User: What surface does this binder cover? It is a 63-residue minibinder against a MATH domain-containing protein from Araneidae, possibly just one domain of it.

Target: MSSGATPTVTARKEKISNGHNVHYRLTVPNIHTLQAWPFAQTYRTNCQDLPSSWRFEMTFHGMAQDSSVSFSFFLKRKKSKNSIVNGALFRATVWVAFTTVNGSPIFPPTVFSKDILSPGEEILKSVETIPPLSDMGQFLGQELVVEISIMIRFCHTEG

Starting binder: MSEKSMIEELIEQFIKVIKEASKQPPKNKKRIFEFLEYMLKTFLFLIEEEIEDERRRRRRRRR

Advisor: Its two helices cover the target's strands around Trp95 and Val111, proline-rich loops near Pro108 and Pro131, and a charged patch around Arg153. Every structure and binding outcome here is computed, not measured.

User: The binder's Glu12 has no steady target contact. Does E12R leave binding better or worse?

Advisor: Better, by prediction, so it carries forward. Arg12 has no steady contact either, although the binder's Glu3 gains a salt bridge to target Arg153. Any benefit may be indirect.

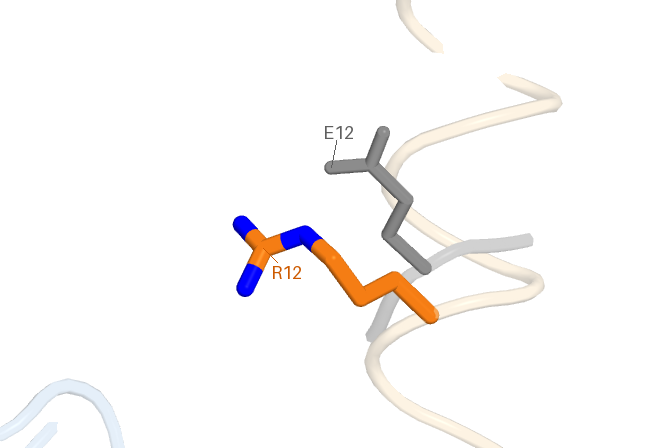
E12R, with no target residue close enough to draw; close-ups show old side chains gray, new ones orange and target residues blue. In every panel, a dashed line is a polar contact in that particular model; a bond that most other predictions lack is treated as absent in the text.

User: Should I expect V17A+Q24R to change binding? Val17 touches target Pro105 and Leu133; Gln24 grazes Ser134.

Advisor: Yes, for the better in the model, and both stay. Ala17 keeps only Leu133, while Arg24 brushes target Gln138. These contacts don't explain the gain, and neither replacement can be credited alone.

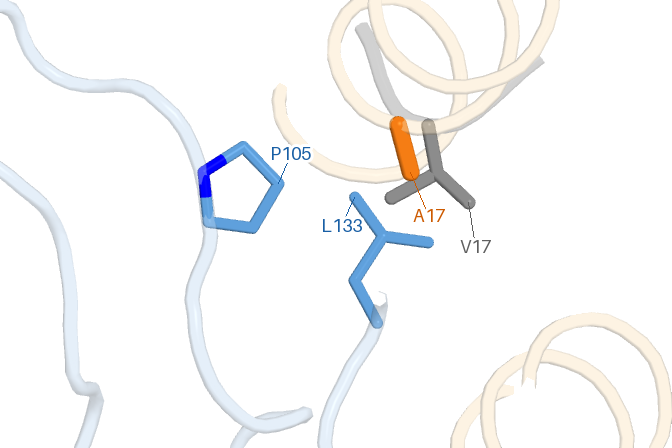
V17A with target Pro105 and Leu133.

User: Ser2 skims target Met151. Does S2D help, or is it a liability?

Advisor: Neither; it's predicted neutral and isn't kept. Asp2 only brushes target Asn21 and Met151, suggesting a peripheral position.

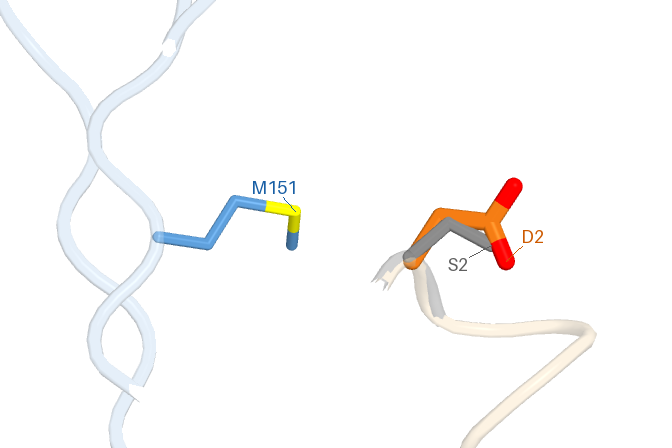
S2D with target Met151.

User: Rank R56Y against the best design so far. Arg56 rests on target Phe154, near the like-charged Arg91.

Advisor: The best design so far is predicted much stronger. Tyr56 keeps Phe154 and removes the like charge, so local contacts don't explain the drop. Elsewhere, contacts with target Thr93 and Val127 disappear.

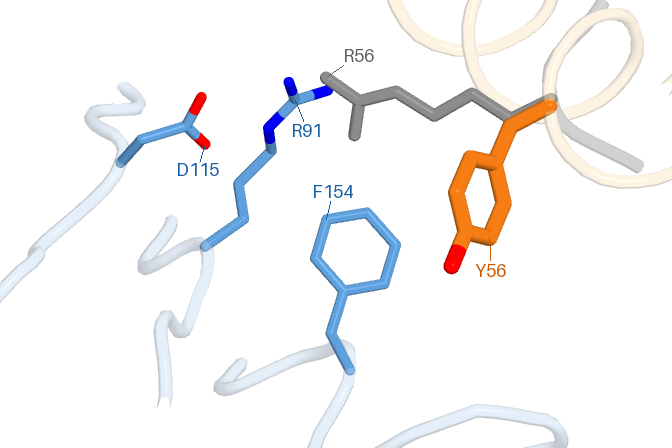
R56Y with target Arg91, Asp115 and Phe154.

User: Met6 lies against target Thr93 and Trp95. Is M6K better or worse?

Advisor: Far worse, by prediction. Lys6 keeps Trp95 but loses Thr93. Partly burying a charge on this strand surface probably costs more than burying methionine.

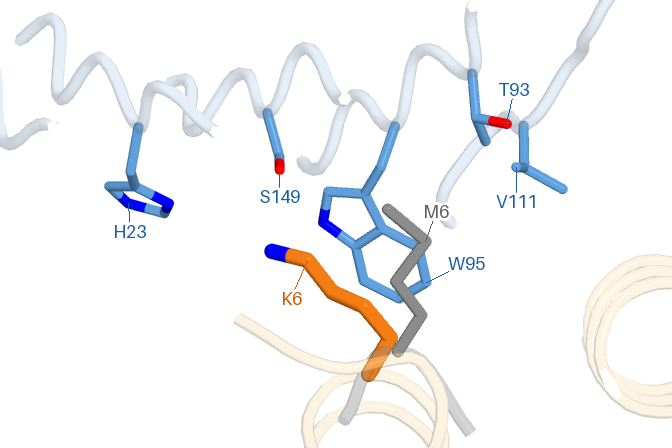
M6K with target residues including Thr93 and Trp95.

User: Would K16R+A17F leave binding intact? Lys16 touches target Pro105, and Ala17 touches Leu133.

Advisor: No, predicted binding falls sharply. Both contacts survive, and Arg16 hydrogen-bonds to the target's Gly103 backbone, but the binder's Phe35 and Tyr38 lose contacts. Extra bulk may displace the second helix, though either replacement could be responsible.

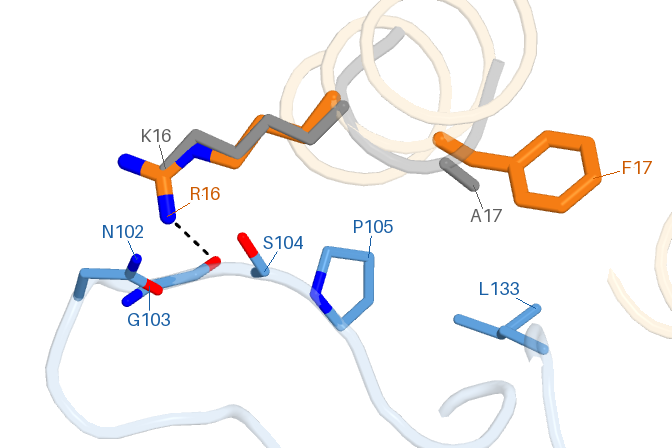
K16R+A17F with target Gly103, Pro105 and Leu133.

User: Does E9F+R31K help or hurt? Glu9 touches target Trp95; Arg31 meets Leu133 and Ser134 and hydrogen-bonds to Asp66's backbone.

Advisor: It's a large predicted liability. Phe9 touches target Trp95 and Glu147, while Lys31 merely grazes Pro131. Lysine may be unable to reproduce arginine's reach and hydrogen bonding, but Phe9 could also be at fault.

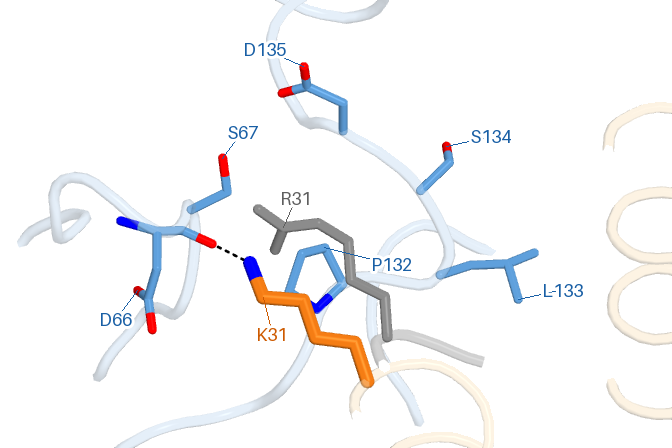
R31K with target Asp66, Leu133 and Ser134.

User: How does E9P+R57K rank? Glu9 touches target Trp95, and Arg57 grazes Glu158.

Advisor: Far below the best design so far in predicted binding. Pro9 keeps Trp95, and Lys57 gains a salt bridge to Glu158. Proline disrupting the first helix is a plausible, unisolated cause.

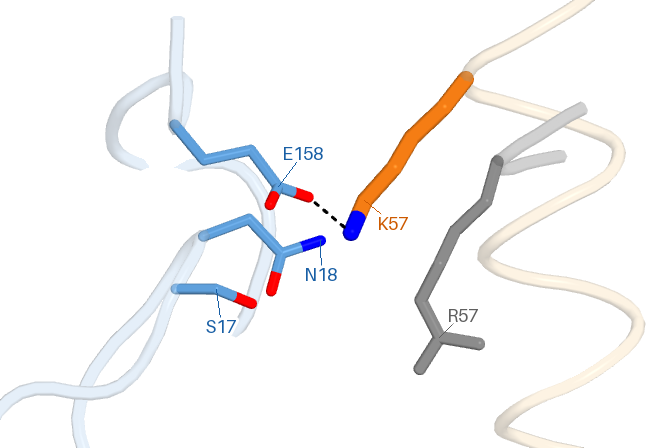
R57K with target Ser17, Asn18 and Glu158.

User: Is E3L+L10V better or worse? Glu3 touches target Met151 and pairs with Arg153; Leu10 touches Trp95 and Pro109.

Advisor: Better, by prediction, making it the best design so far. Leu3 keeps Met151 without the salt bridge, and Val10 keeps only Trp95. The binder's Met1, Gln13 and Lys16 gain contacts. Leucine may suit the nonpolar methionine, or the smaller valine may let the helix settle.

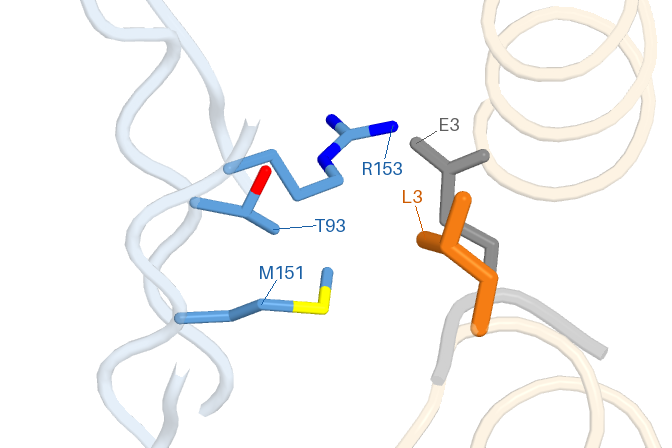
E3L with target Thr93, Met151 and Arg153.

User: Should K16Y+R56Y change binding? Lys16 now touches target Ser104 and Pro105 and hydrogen-bonds to Asn102's backbone. Arg56, still by Arg91 and Phe154, pairs with Asp115.

Advisor: Predicted binding stays intact, so neither is adopted. Tyr16 hydrogen-bonds to Ser104 instead and adds Leu133; Tyr56 keeps only Phe154. Gains and losses may balance.

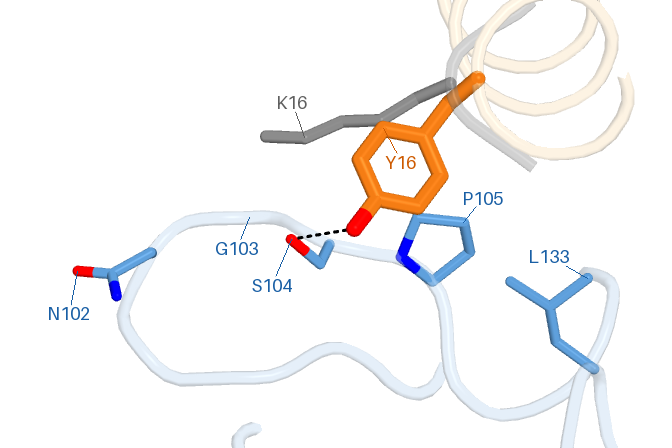
K16Y with target Asn102, Ser104, Pro105 and Leu133.

User: Is R12K+R31N a help or a liability? Arg12 now hydrogen-bonds to the target's Gly103 backbone. Arg31 lies along Pro132 to Ser134, bonds to the Asp66 and Ser134 backbones, and pairs with Asp135.

Advisor: A predicted liability. Lys12 has no steady contact, and Asn31 only skims its neighbors. Losing either arginine's hydrogen bonds could explain it.

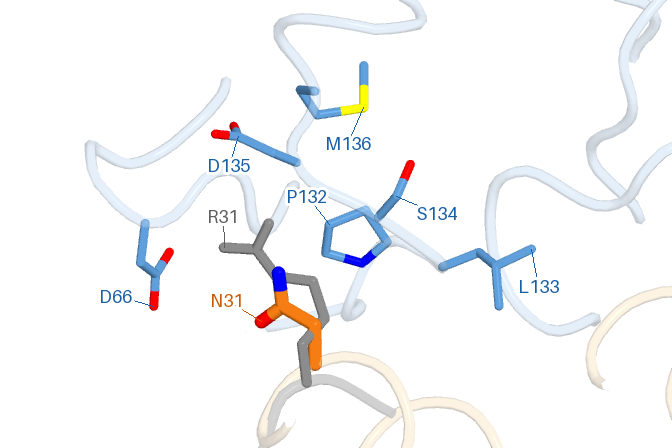
R31N with target Asp66, Ser134 and Asp135.

User: Rank S2D+E34R. Ser2 grazes target Met151, and Glu34 touches Pro131.

Advisor: It looks equivalent to the best design so far in predicted binding and isn't kept. Asp2 meets target Ile16; Arg34 keeps Pro131 and pairs with Asp66. An exposed salt bridge may add little over contact with water.

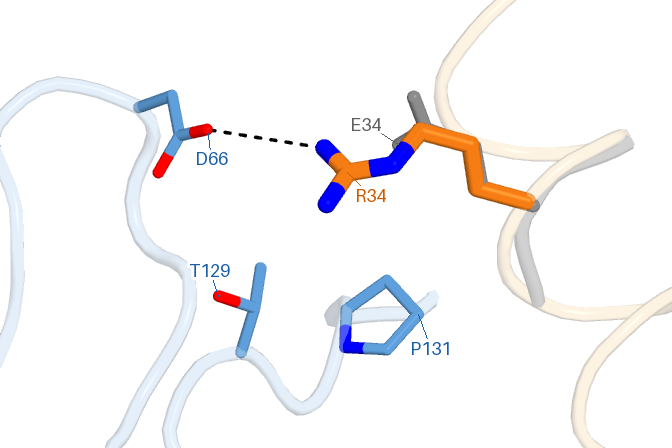
E34R with target Asp66, Thr129 and Pro131.

User: Is S2D+R56Y better or worse? Ser2 again starts by target Met151, and Arg56 by Arg91, Asp115 and Phe154.

Advisor: Neither; modelled binding is about equal. Asp2 touches Ile16, and Tyr56 keeps Phe154. Losing attraction to Asp115 may be offset by losing repulsion from Arg91.

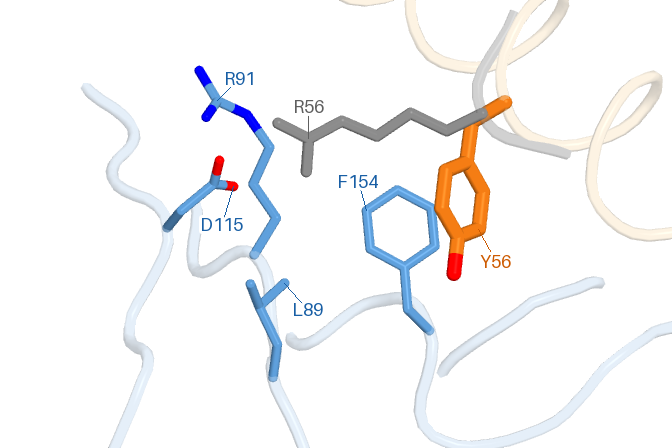
R56Y with target Leu89, Arg91, Asp115 and Phe154.

User: Would R56Y alone, starting from those same contacts, now change binding?

Advisor: It leaves predicted binding intact and isn't adopted. Tyr56 holds Phe154, though the binder's Arg60 loses it. Since this replacement was very costly earlier, its effect apparently depends on the surrounding design.

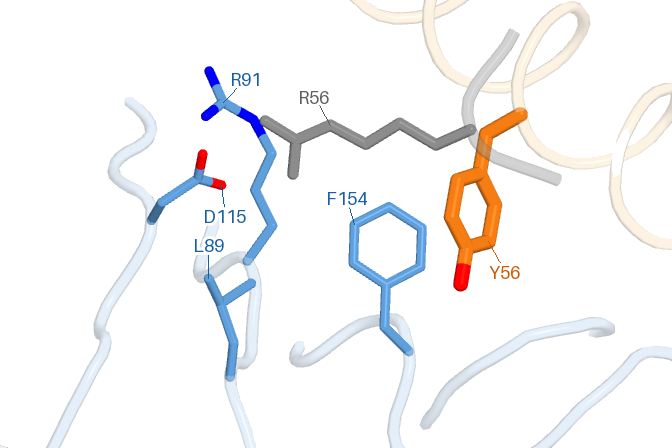
R56Y alone, with target Arg91, Asp115 and Phe154.

User: Tyr38 covers target Pro108, Val127, Ile130 and Pro131 and hydrogen-bonds to Thr110. Does Y38R help or hurt?

Advisor: Neither; it's predicted neutral, so tyrosine stays. Arg38 keeps both prolines and bonds to the target's Glu128 and Thr129 backbones, perhaps making up for the lost ring.

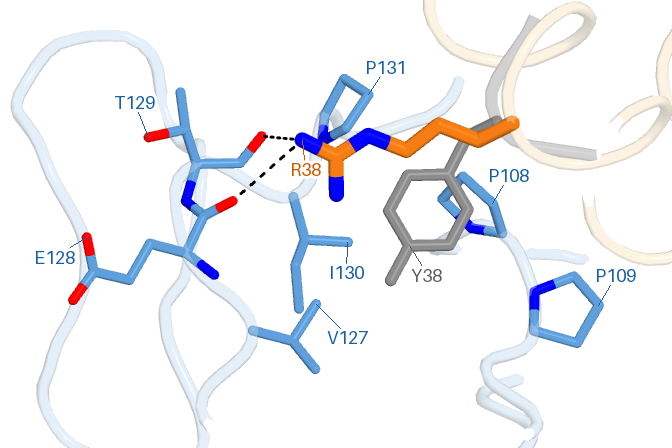
Y38R with target Pro108, Glu128, Thr129 and Pro131.

User: Where does K16Y+L44I rank? Lys16 meets target Asn102, Ser104 and Pro105; Leu44 has no steady contact.

Advisor: Level with the best design so far, by prediction, so it isn't kept. Tyr16 again trades Asn102 for a Ser104 hydrogen bond and Leu133 contact, seemingly an even exchange. Ile44 stays off the interface.

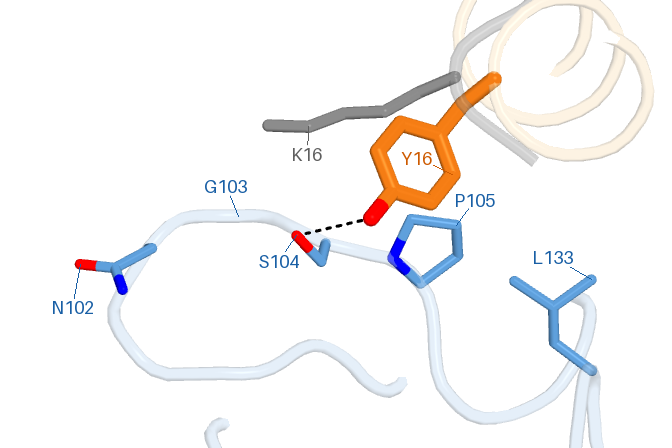
K16Y with target Asn102, Ser104, Pro105 and Leu133.

User: Leu3 touches target Met151, and Gln13 touches Pro105. Is L3D+Q13L better or worse?

Advisor: Far worse, by prediction. Asp3 leaves Met151 for target Ile16 and Ser17, Leu13 adds Trp95, and the binder's Met1 loses its hold on Asn21, His23 and Trp95. The short, charged aspartate may pull the binder's tip out of place, though Leu13 can't be excluded.

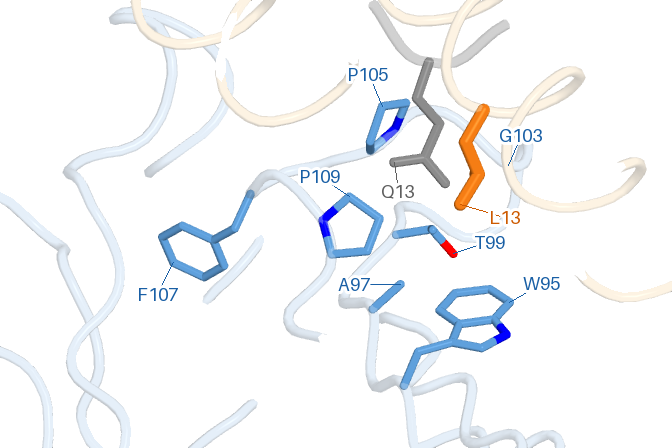
Q13L with target residues including Trp95 and Pro105.

User: Which design is best overall?

Advisor: The one carrying E3L+L10V+E12R+V17A+Q24R, predicted to bind far better than the start, with a confidently modelled interface.

Final binder: MSLKSMIEEVIRQFIKAIKEASKRPPKNKKRIFEFLEYMLKTFLFLIEEEIEDERRRRRRRRR

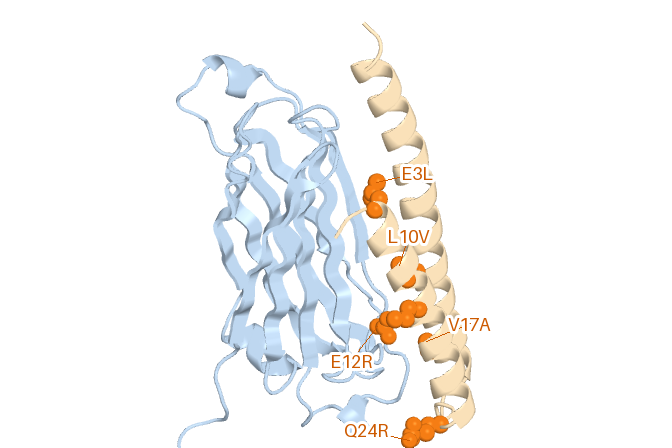
The final complex, target pale blue and binder pale orange, with side chains that differ from the start as orange spheres.

User: What does this target want from a binder?

Advisor: The predictions favor nonpolar side chains at binder positions 3, 6 and 10 over target Met151 and Trp95, a small residue at 17, and arginines at 12 and 31 to reach the loop backbones. Of these, only positions 6 and 12 are tested singly.

On the binder's second helix, Phe35, Met39, Thr42, Phe45 and Leu46 cover the target's Pro105 to Ser113 stretch, while Glu49 and Asp53 pair with target Arg153. None is varied, so their role is inferred from contacts. Binder positions 2, 16, 34, 38 and 44 tolerate some change, and 56 does so depending on context.

The predictions argue against lysine at 6 and, less certainly because they come paired, against aspartate at 3, proline or phenylalanine at 9, bulk at 17, and shortening Arg31.